Substitutions in an antibody Fv against a DUF2007 domain-containing protein

The target is a DUF2007 domain-containing protein from Bacteroidota, with the sequence: MNNNEDIVVAKVYDDIGAATSAKEKLEEAGIKAIVDDMNVAGMTPLAGIEIRVFAHDLDATTRILEEI

The starting Fv, numbered sequentially along its heavy (H:) and light (L:) chains, is: VH: EVQLVESGGGLVQPGGSLRLSCAASGYTFSSYTFHWVRQAPGKGLEWIGGINSYSGRTIFSPKFKGRFTISADTSKNTAYLQMNSLRAEDTAVYYCARILNVFSFYYWGQGTLVTVSS VL: DIQMTQSPSSLSASVGDRVTITCRASSSSDFSVFHWYQQKPGKAPKLLIYSNYKLQSGVPSRFSGSRSGTDFTLTISSLQPEDFATYYCQQFDYEYLLNTFGQGTKVEIK

Structure prediction before any mutation:
Amino acid sequence: MNNNEDIVVAKVYDDIGAATSAKEKLEEAGIKAIVDDMNVAGMTPLAGIEIRVFAHDLDATTRILEEI
Amino acid sequence: EVQLVESGGGLVQPGGSLRLSCAASGYTFSSYTFHWVRQAPGKGLEWIGGINSYSGRTIFSPKFKGRFTISADTSKNTAYLQMNSLRAEDTAVYYCARILNVFSFYYWGQGTLVTVSS
Amino acid sequence: DIQMTQSPSSLSASVGDRVTITCRASSSSDFSVFHWYQQKPGKAPKLLIYSNYKLQSGVPSRFSGSRSGTDFTLTISSLQPEDFATYYCQQFDYEYLLNTFGQGTKVEIK
Repeated sequence: MNNNEDIVVAKVYDDIGAATSAKEKLEEAGIKAIVDDMNVAGMTPLAGIEIRVFAHDLDATTRILEEI
Repeated sequence: EVQLVESGGGLVQPGGSLRLSCAASGYTFSSYTFHWVRQAPGKGLEWIGGINSYSGRTIFSPKFKGRFTISADTSKNTAYLQMNSLRAEDTAVYYCARILNVFSFYYWGQGTLVTVSS
Repeated sequence: DIQMTQSPSSLSASVGDRVTITCRASSSSDFSVFHWYQQKPGKAPKLLIYSNYKLQSGVPSRFSGSRSGTDFTLTISSLQPEDFATYYCQQFDYEYLLNTFGQGTKVEIK
């Protein structure tokens, strides 16, 4: 479905501080990440603050974010 | 079914103000971002800015920052574009649009014409 | 400032022709995507291709998109009568939070 260079959602937050901390942690690990609060999917009552990464970084991102 | 309907266009003199409305239906309004895109007659598309209707946060093209204001009223399922100090070059069809994913504009209204002329 | 330049600005083609439209961004960050739209007179734009290459649901498979760096290409493999329209590219860049449209390419009947 996705190419390695696709920009995909790794995790959704409801707090901008938590999302910013997650982005910083990912960047410390060498993973480029972006906080996106302007791409609302409409799937939950809490319109999400998305962390997006390249698809090839998704597995590593998931492992890092589970540690925190 | 998602529908976006723009209104409030018309003739306005240079230096005047106008507020456009984008009425949304078919989805929960507060779950979406809404964007304004304009097209001058015979010209291309130009993104103005957008609003996250849940948080109230706005983003703008640098060209329009400070000149136009975007707001939303969730009780009316409506987004607004407030335009001030209008100039002839602001004459355009104004569309509201909604992102589907990665800032792709999938849902569009039919547009409302704003003419700025003496 | 990001500038988007489409080539050509207009073209004439016959039904059945292969049509290629290119779009070049003056710059883009790593976190950027491109989309393509079709617009017919008096109508709002219609999304064709999103996220560089992905075909939007309901769009015929004769449309395809590709990206190489700051160069983006829309291809119509066999032009149909309903494809005579103006086509726009769009870049969105997450680092700058900036949408930029190309100036458009008008595809006319020869």

All structures and changes in binding described here are computed predictions, not measurements.

The first trial makes L:p.Phe31Ile in CDR-L1, where the phenylalanine lies against target Ile7, Lys32, Ala33, Ile34, Val53 and Phe54. (Residues without a prefix belong to the target.) Predicted affinity decreases, so the starting design remains the parent. The variant has no reliable docked structure to inspect, but a compact, branched side chain probably cannot cover this largely hydrophobic patch as a ring does.

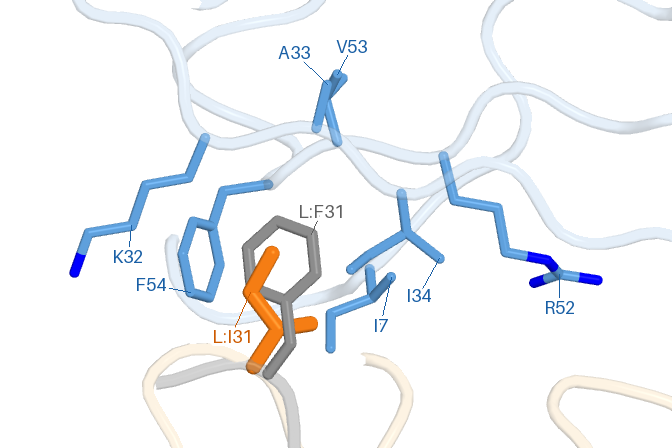
L:p.Phe31Ile with target Ile7, Lys32, Ala33, Ile34, Arg52, Val53 and Phe54, showing the old side chain in gray, the new one in orange and the target in blue. Here and below, any dashes link polar atoms that lie close in one sampled model; the text follows the consensus of the predictions, so the two can differ.

Trial 2 combines H:p.Gly50Phe and H:p.Tyr54Asp in CDR-H2. The glycine grazes Met38, and the tyrosine has no consistent target contact. Predicted affinity is far lower, and both are discarded. The model cannot place this variant with confidence. A ring may not fit in the space of a glycine, or an added carboxylate may suit this acidic target poorly; the pairing leaves the cause open.

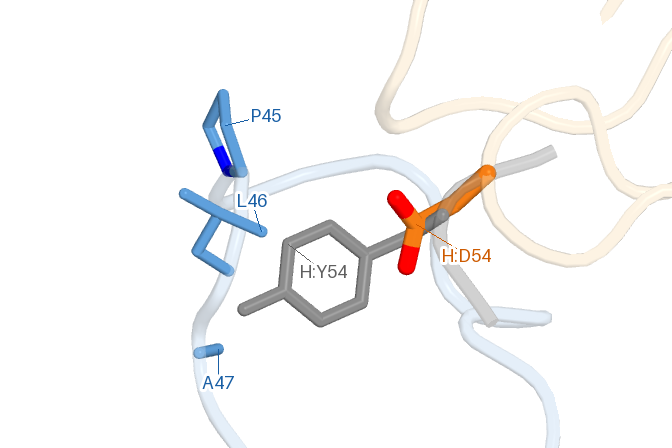
H:p.Tyr54Asp with target Pro45, Leu46 and Ala47.

In trial 3, H:p.Phe103Ile replaces a CDR-H3 ring that rests on Met38. Predicted affinity is essentially unchanged, and the parent stays. Isoleucine also packs against Met38, although hydrogen bonds from H:Asn101 to Arg52 and from L:Tyr94 to Asp36 disappear. This position seems to accept either an aromatic or an aliphatic hydrophobic group.

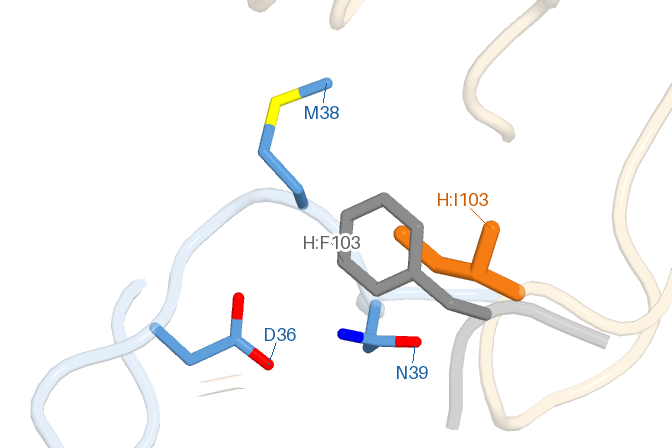
H:p.Phe103Ile with target Asp36, Met38 and Asn39.

Trial 4 tests H:p.Tyr54Lys alone, replacing the tyrosine that lacks a steady partner. The substitution is predicted to diminish binding and is dropped. Lysine only brushes Leu46, and the Fv shifts on the target. New contacts form with Met43, Pro45 and Leu46, while H:Asn101 loses its bond to Arg52, H:Phe103 leaves Met38 and L:Asp30 stops packing on Lys32. The tyrosine may help set the orientation indirectly.

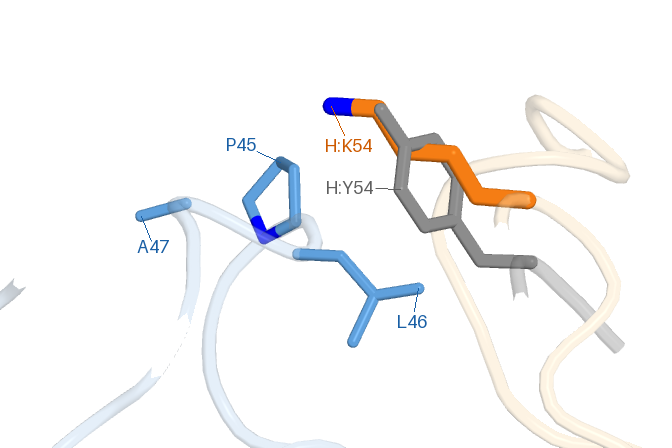
H:p.Tyr54Lys with target Pro45, Leu46 and Ala47.

Trial 5 introduces L:p.Tyr94Leu in CDR-L3. The tyrosine packs against Ile7, Ile34, Asp36 and Arg52 and hydrogen-bonds to the last two. Predicted affinity is lower, so tyrosine is retained. Leucine keeps only the contacts with the two isoleucines. Elsewhere H:Tyr32 meets Met43, but the bonds from H:Thr33 to the Met38 backbone and from H:Asn101 to Arg52 are lost. Tyrosine probably suits these target strands because it offers a ring to the nonpolar side chains and a hydroxyl to the charged ones.

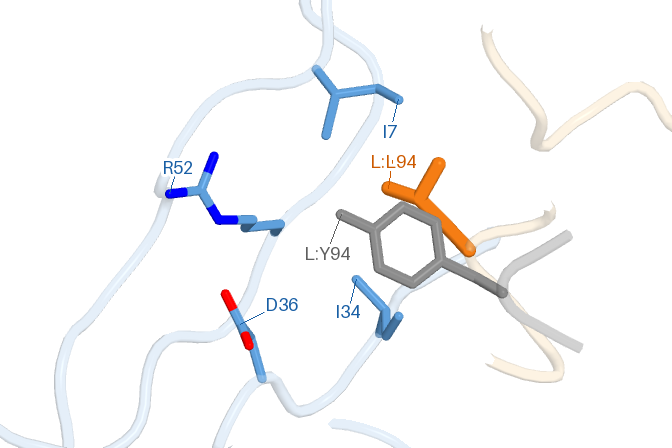
L:p.Tyr94Leu with target Ile7, Ile34, Asp36 and Arg52.

In trial 6, H:p.Asn101Asp alters the CDR-H3 residue that hydrogen-bonds to Arg52. Predicted affinity increases, and this variant becomes the parent. Aspartate forms a salt bridge with Arg52 and a hydrogen bond with Asn39. Because the two side chains are nearly the same shape, the gain most likely comes from placing a negative charge opposite the arginine.

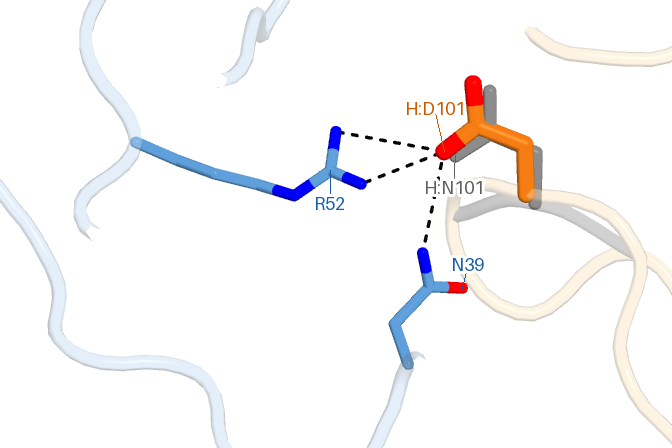
H:p.Asn101Asp with target Asn39 and Arg52.

Trial 7 pairs H:p.Ile51Leu with L:p.Phe31Trp. The CDR-H2 isoleucine scarcely reaches Met38, while the phenylalanine in this parent covers Ile7, Lys32, Ile34, Val53 and Phe54. Predicted affinity holds about level, and neither is adopted. Leucine remains peripheral, tryptophan covers the same patch plus Ala33, and H:Asp101 loses its bond to Asn39. The patch appears to accommodate a larger ring, at least in this combination.

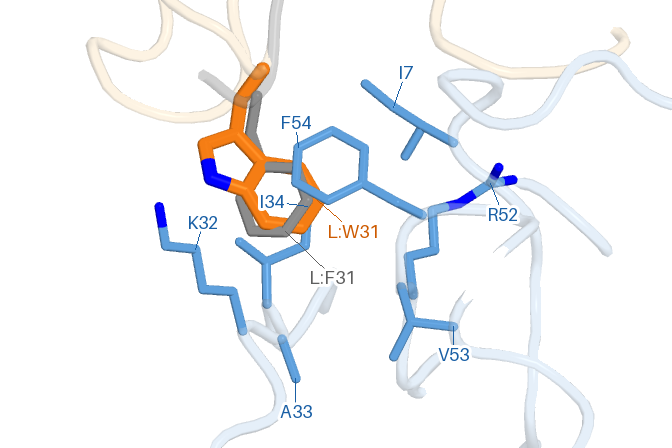
L:p.Phe31Trp with target Ile7, Lys32, Ala33, Ile34, Arg52, Val53 and Phe54.

Trial 8 makes L:p.Val33Glu, at a CDR-L1 valine in faint contact with Ile7. Predicted affinity decreases, and the valine stays. Glutamate packs against Ile7, but in CDR-L2, L:Tyr53 loses its hydrogen bond to the Asn3 backbone and L:Lys54 its bond to Asn2. Pressing a charged group against a hydrophobic side chain probably costs more than the extra contact returns.

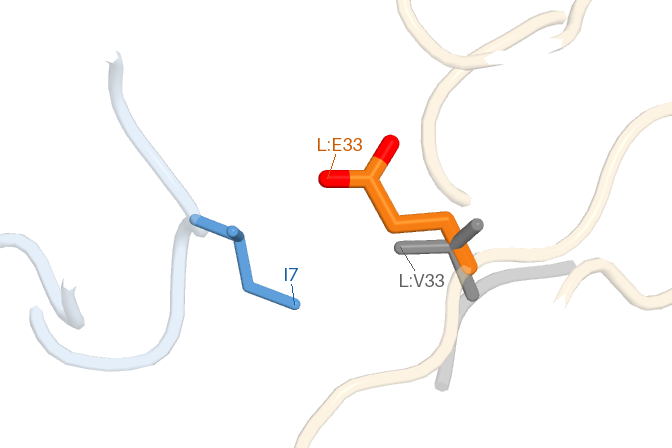
L:p.Val33Glu with target Ile7.

Trial 9 joins H:p.Ser30Glu in CDR-H1 to H:p.Arg57Asn in CDR-H2. The serine has no regular partner, whereas the arginine packs against Asp37 and forms a salt bridge with it. There is little change in predicted affinity, and the parent is kept. Glutamate skims Met43 and Thr44, and asparagine lies on Met38. The salt bridge is gone, along with the contacts of H:Thr33 with Met38 and a backbone hydrogen bond from H:Val102 to Asn39. The contacts do not explain why these losses cost so little.

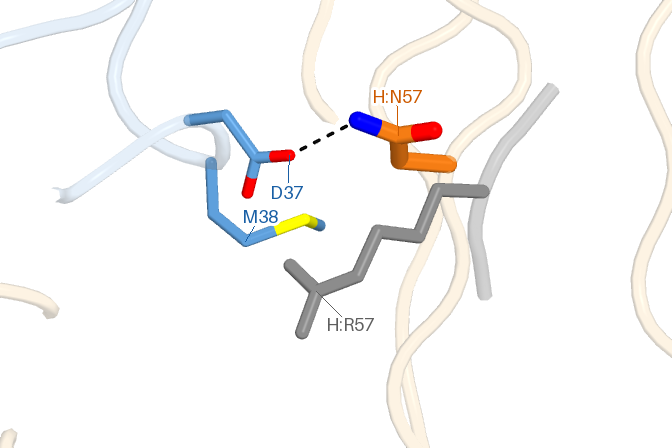
H:p.Arg57Asn with target Asp37 and Met38.

In trial 10, H:p.Ser31Gly removes a CDR-H1 side chain that lightly touches Val40, Ala41, Thr44, Pro45 and Ala47. Predicted affinity is about the same, so the serine remains. Glycine grazes only Ala41, H:Tyr32 gains packing on Pro45, and H:Thr33 loses its bond to the Met38 backbone. The serine's glancing contacts seem to contribute little.

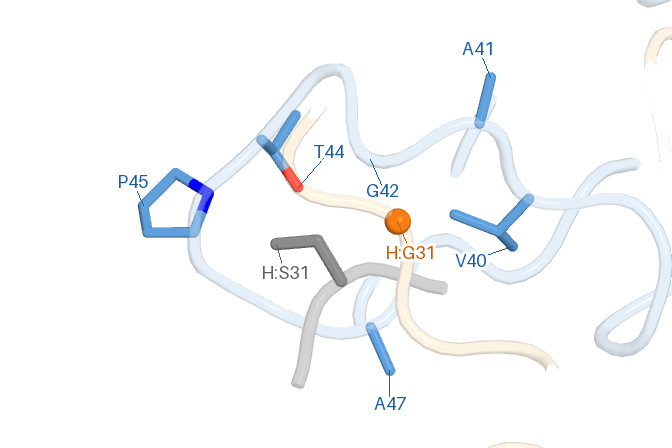
H:p.Ser31Gly with target Val40, Ala41, Gly42, Thr44, Pro45 and Ala47.

Trial 11 tests H:p.Asn52Asp in CDR-H2, where the asparagine hydrogen-bonds to the Asp37 backbone and packs against Met38. This is predicted to diminish binding and is not carried forward. The Fv moves, leaving aspartate only marginally in touch with Met38 and Asn39. Contacts appear at Val40, Gly42 and Met43, but H:Thr33 leaves Met38 and H:Arg57 stops packing on Asp37. The same exchange that helped opposite Arg52 here removes a hydrogen-bond donor and puts a negative charge near Asp37, which probably repels it.

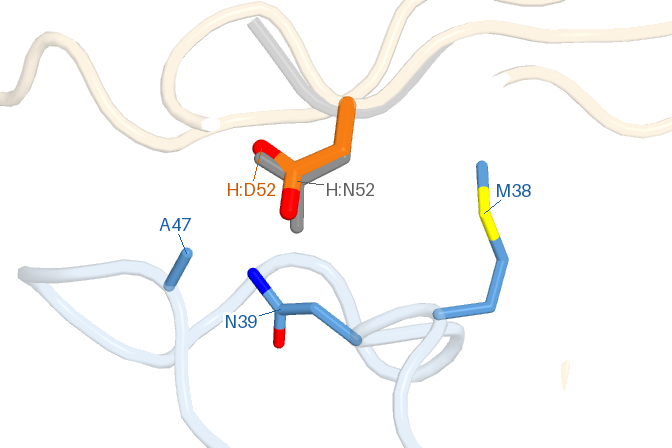
H:p.Asn52Asp with target Met38, Asn39 and Ala47, the old binder superimposed on the new pose.

Trial 12 combines H:p.Ile99Gln in CDR-H3 with L:p.Leu97Arg in CDR-L3. The isoleucine brushes Met38 and Asn39, and the leucine has no lasting target contact. Predicted affinity is higher, and both substitutions enter the parent. Glutamine touches the same residues just as lightly, while L:Arg97 forms a salt bridge with Asp37. H:Arg57 exchanges its own bridge for a hydrogen bond to the Asp37 backbone and packing on Ile49, and H:Asn52 loses its contacts with Asp37 and Met38. The new charge pair is a plausible contributor, but neither substitution is tested alone.

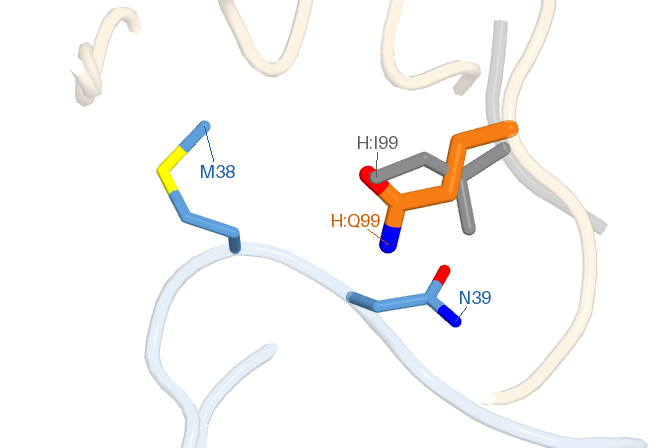
H:p.Ile99Gln with target Met38 and Asn39.

In trial 13, H:p.Gly50Asp adds a side chain at the glycine that just reaches Met38. Predicted affinity is lower, and glycine is retained. Aspartate packs against Met38, while H:Arg57 regains its salt bridge with Asp37 and leaves Ile49. A carboxylate is likely a poor neighbor for methionine. Since the variant with phenylalanine here also fares poorly, space may be limiting too.

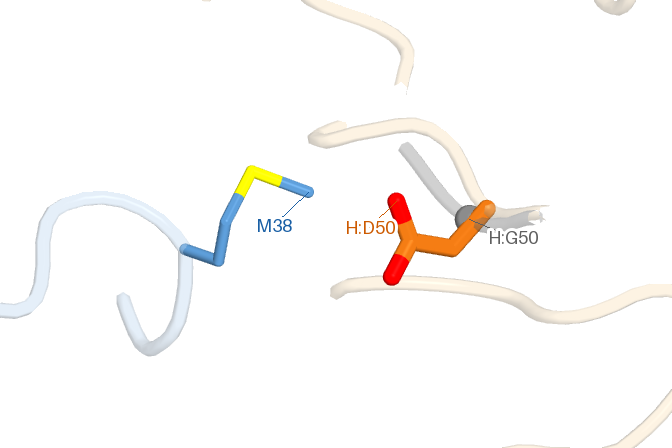
H:p.Gly50Asp with target Met38.

Trial 14 makes H:p.Ser31Thr and H:p.Arg57Ile. In this parent the serine grazes Val40, and the arginine bonds to the Asp37 backbone and packs against Asp37 and Ile49. The pair leaves predicted affinity roughly unchanged and is set aside. Threonine skims Val40 and Thr44, isoleucine lies against Asp37 and Met38, and H:Asn52 recovers its backbone bond to Asp37 and its packing on Met38. These contacts may compensate for the arginine, which again appears replaceable.

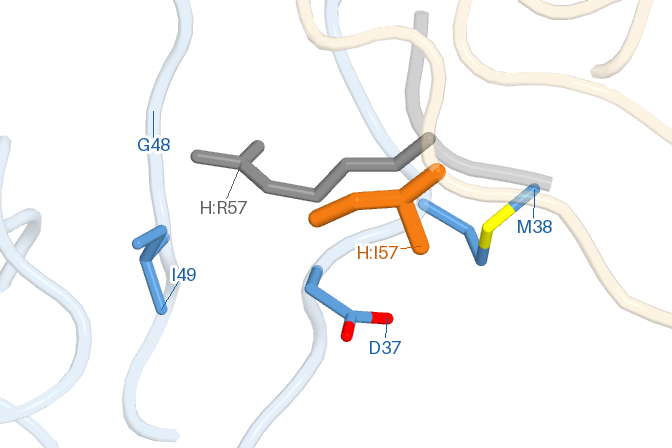
H:p.Arg57Ile with target Asp37, Met38, Gly48 and Ile49.

Trial 15 introduces H:p.Asp101Pro, replacing the aspartate that forms a salt bridge with Arg52. Predicted affinity decreases, so the parent stands. Proline hardly reaches Arg52, and renewed hydrogen bonds from L:Tyr53 to the Asn3 backbone and from L:Lys54 to Asn2 do not make up the difference. Together with trial 6, this points to the value of the charge pair, although proline may also constrain the loop.

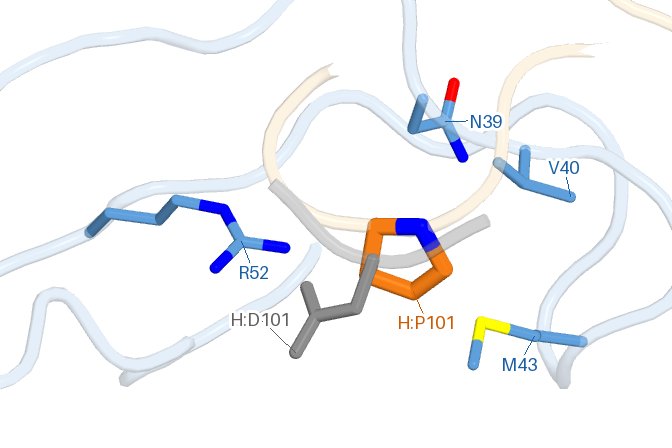
H:p.Asp101Pro with target Asn39, Val40, Met43 and Arg52.

The best design is the product of trial 12, carrying H:p.Ile99Gln, H:p.Asn101Asp and L:p.Leu97Arg. Its interface is modelled with confidence, and its predicted affinity is far higher than that of the starting Fv.

Its sequence is: VH: EVQLVESGGGLVQPGGSLRLSCAASGYTFSSYTFHWVRQAPGKGLEWIGGINSYSGRTIFSPKFKGRFTISADTSKNTAYLQMNSLRAEDTAVYYCARQLDVFSFYYWGQGTLVTVSS VL: DIQMTQSPSSLSASVGDRVTITCRASSSSDFSVFHWYQQKPGKAPKLLIYSNYKLQSGVPSRFSGSRSGTDFTLTISSLQPEDFATYYCQQFDYEYRLNTFGQGTKVEIK

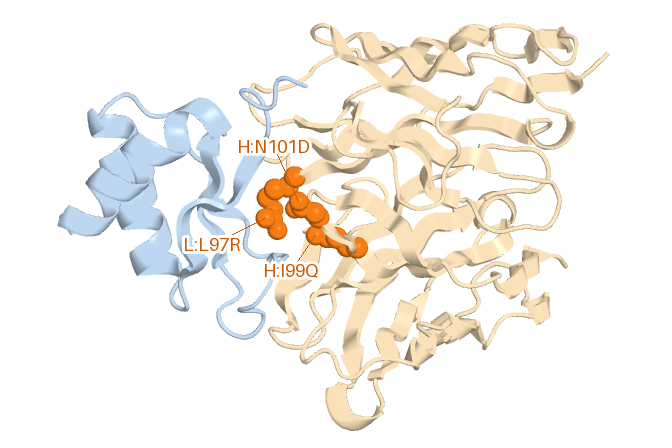
The whole final complex, with the target in pale blue, the binder in pale orange and the side chains that differ from the start as orange spheres.

Against this target, the predictions favor aromatic cover of the strand surface, with matched charges around it. L:31 calls for a broad ring over Ile7, Ile34, Val53 and Phe54, and L:94 for a tyrosine spanning Ile7, Ile34, Asp36 and Arg52. The clearest single gain comes from aspartate at H:101, opposite Arg52. Arginine at L:97, facing Asp37, is favored in company with glutamine at H:99. Met38 is held by hydrophobic side chains at H:59 and H:103 and a backbone hydrogen bond from H:Thr33. The pairings of L:Asp30 with Lys32, and of L:Tyr53 and L:Lys54 with Asp6, complete the interface, though these positions are never varied.

The predictions allow some latitude at H:31, H:57 and H:103. They disfavor aliphatic replacements for the rings at L:31 and L:94, lysine at H:54, proline at H:101, and acidic side chains at H:50, H:52 or L:33, where the charge meets Met38, Asp37 or Ile7 instead of a basic partner.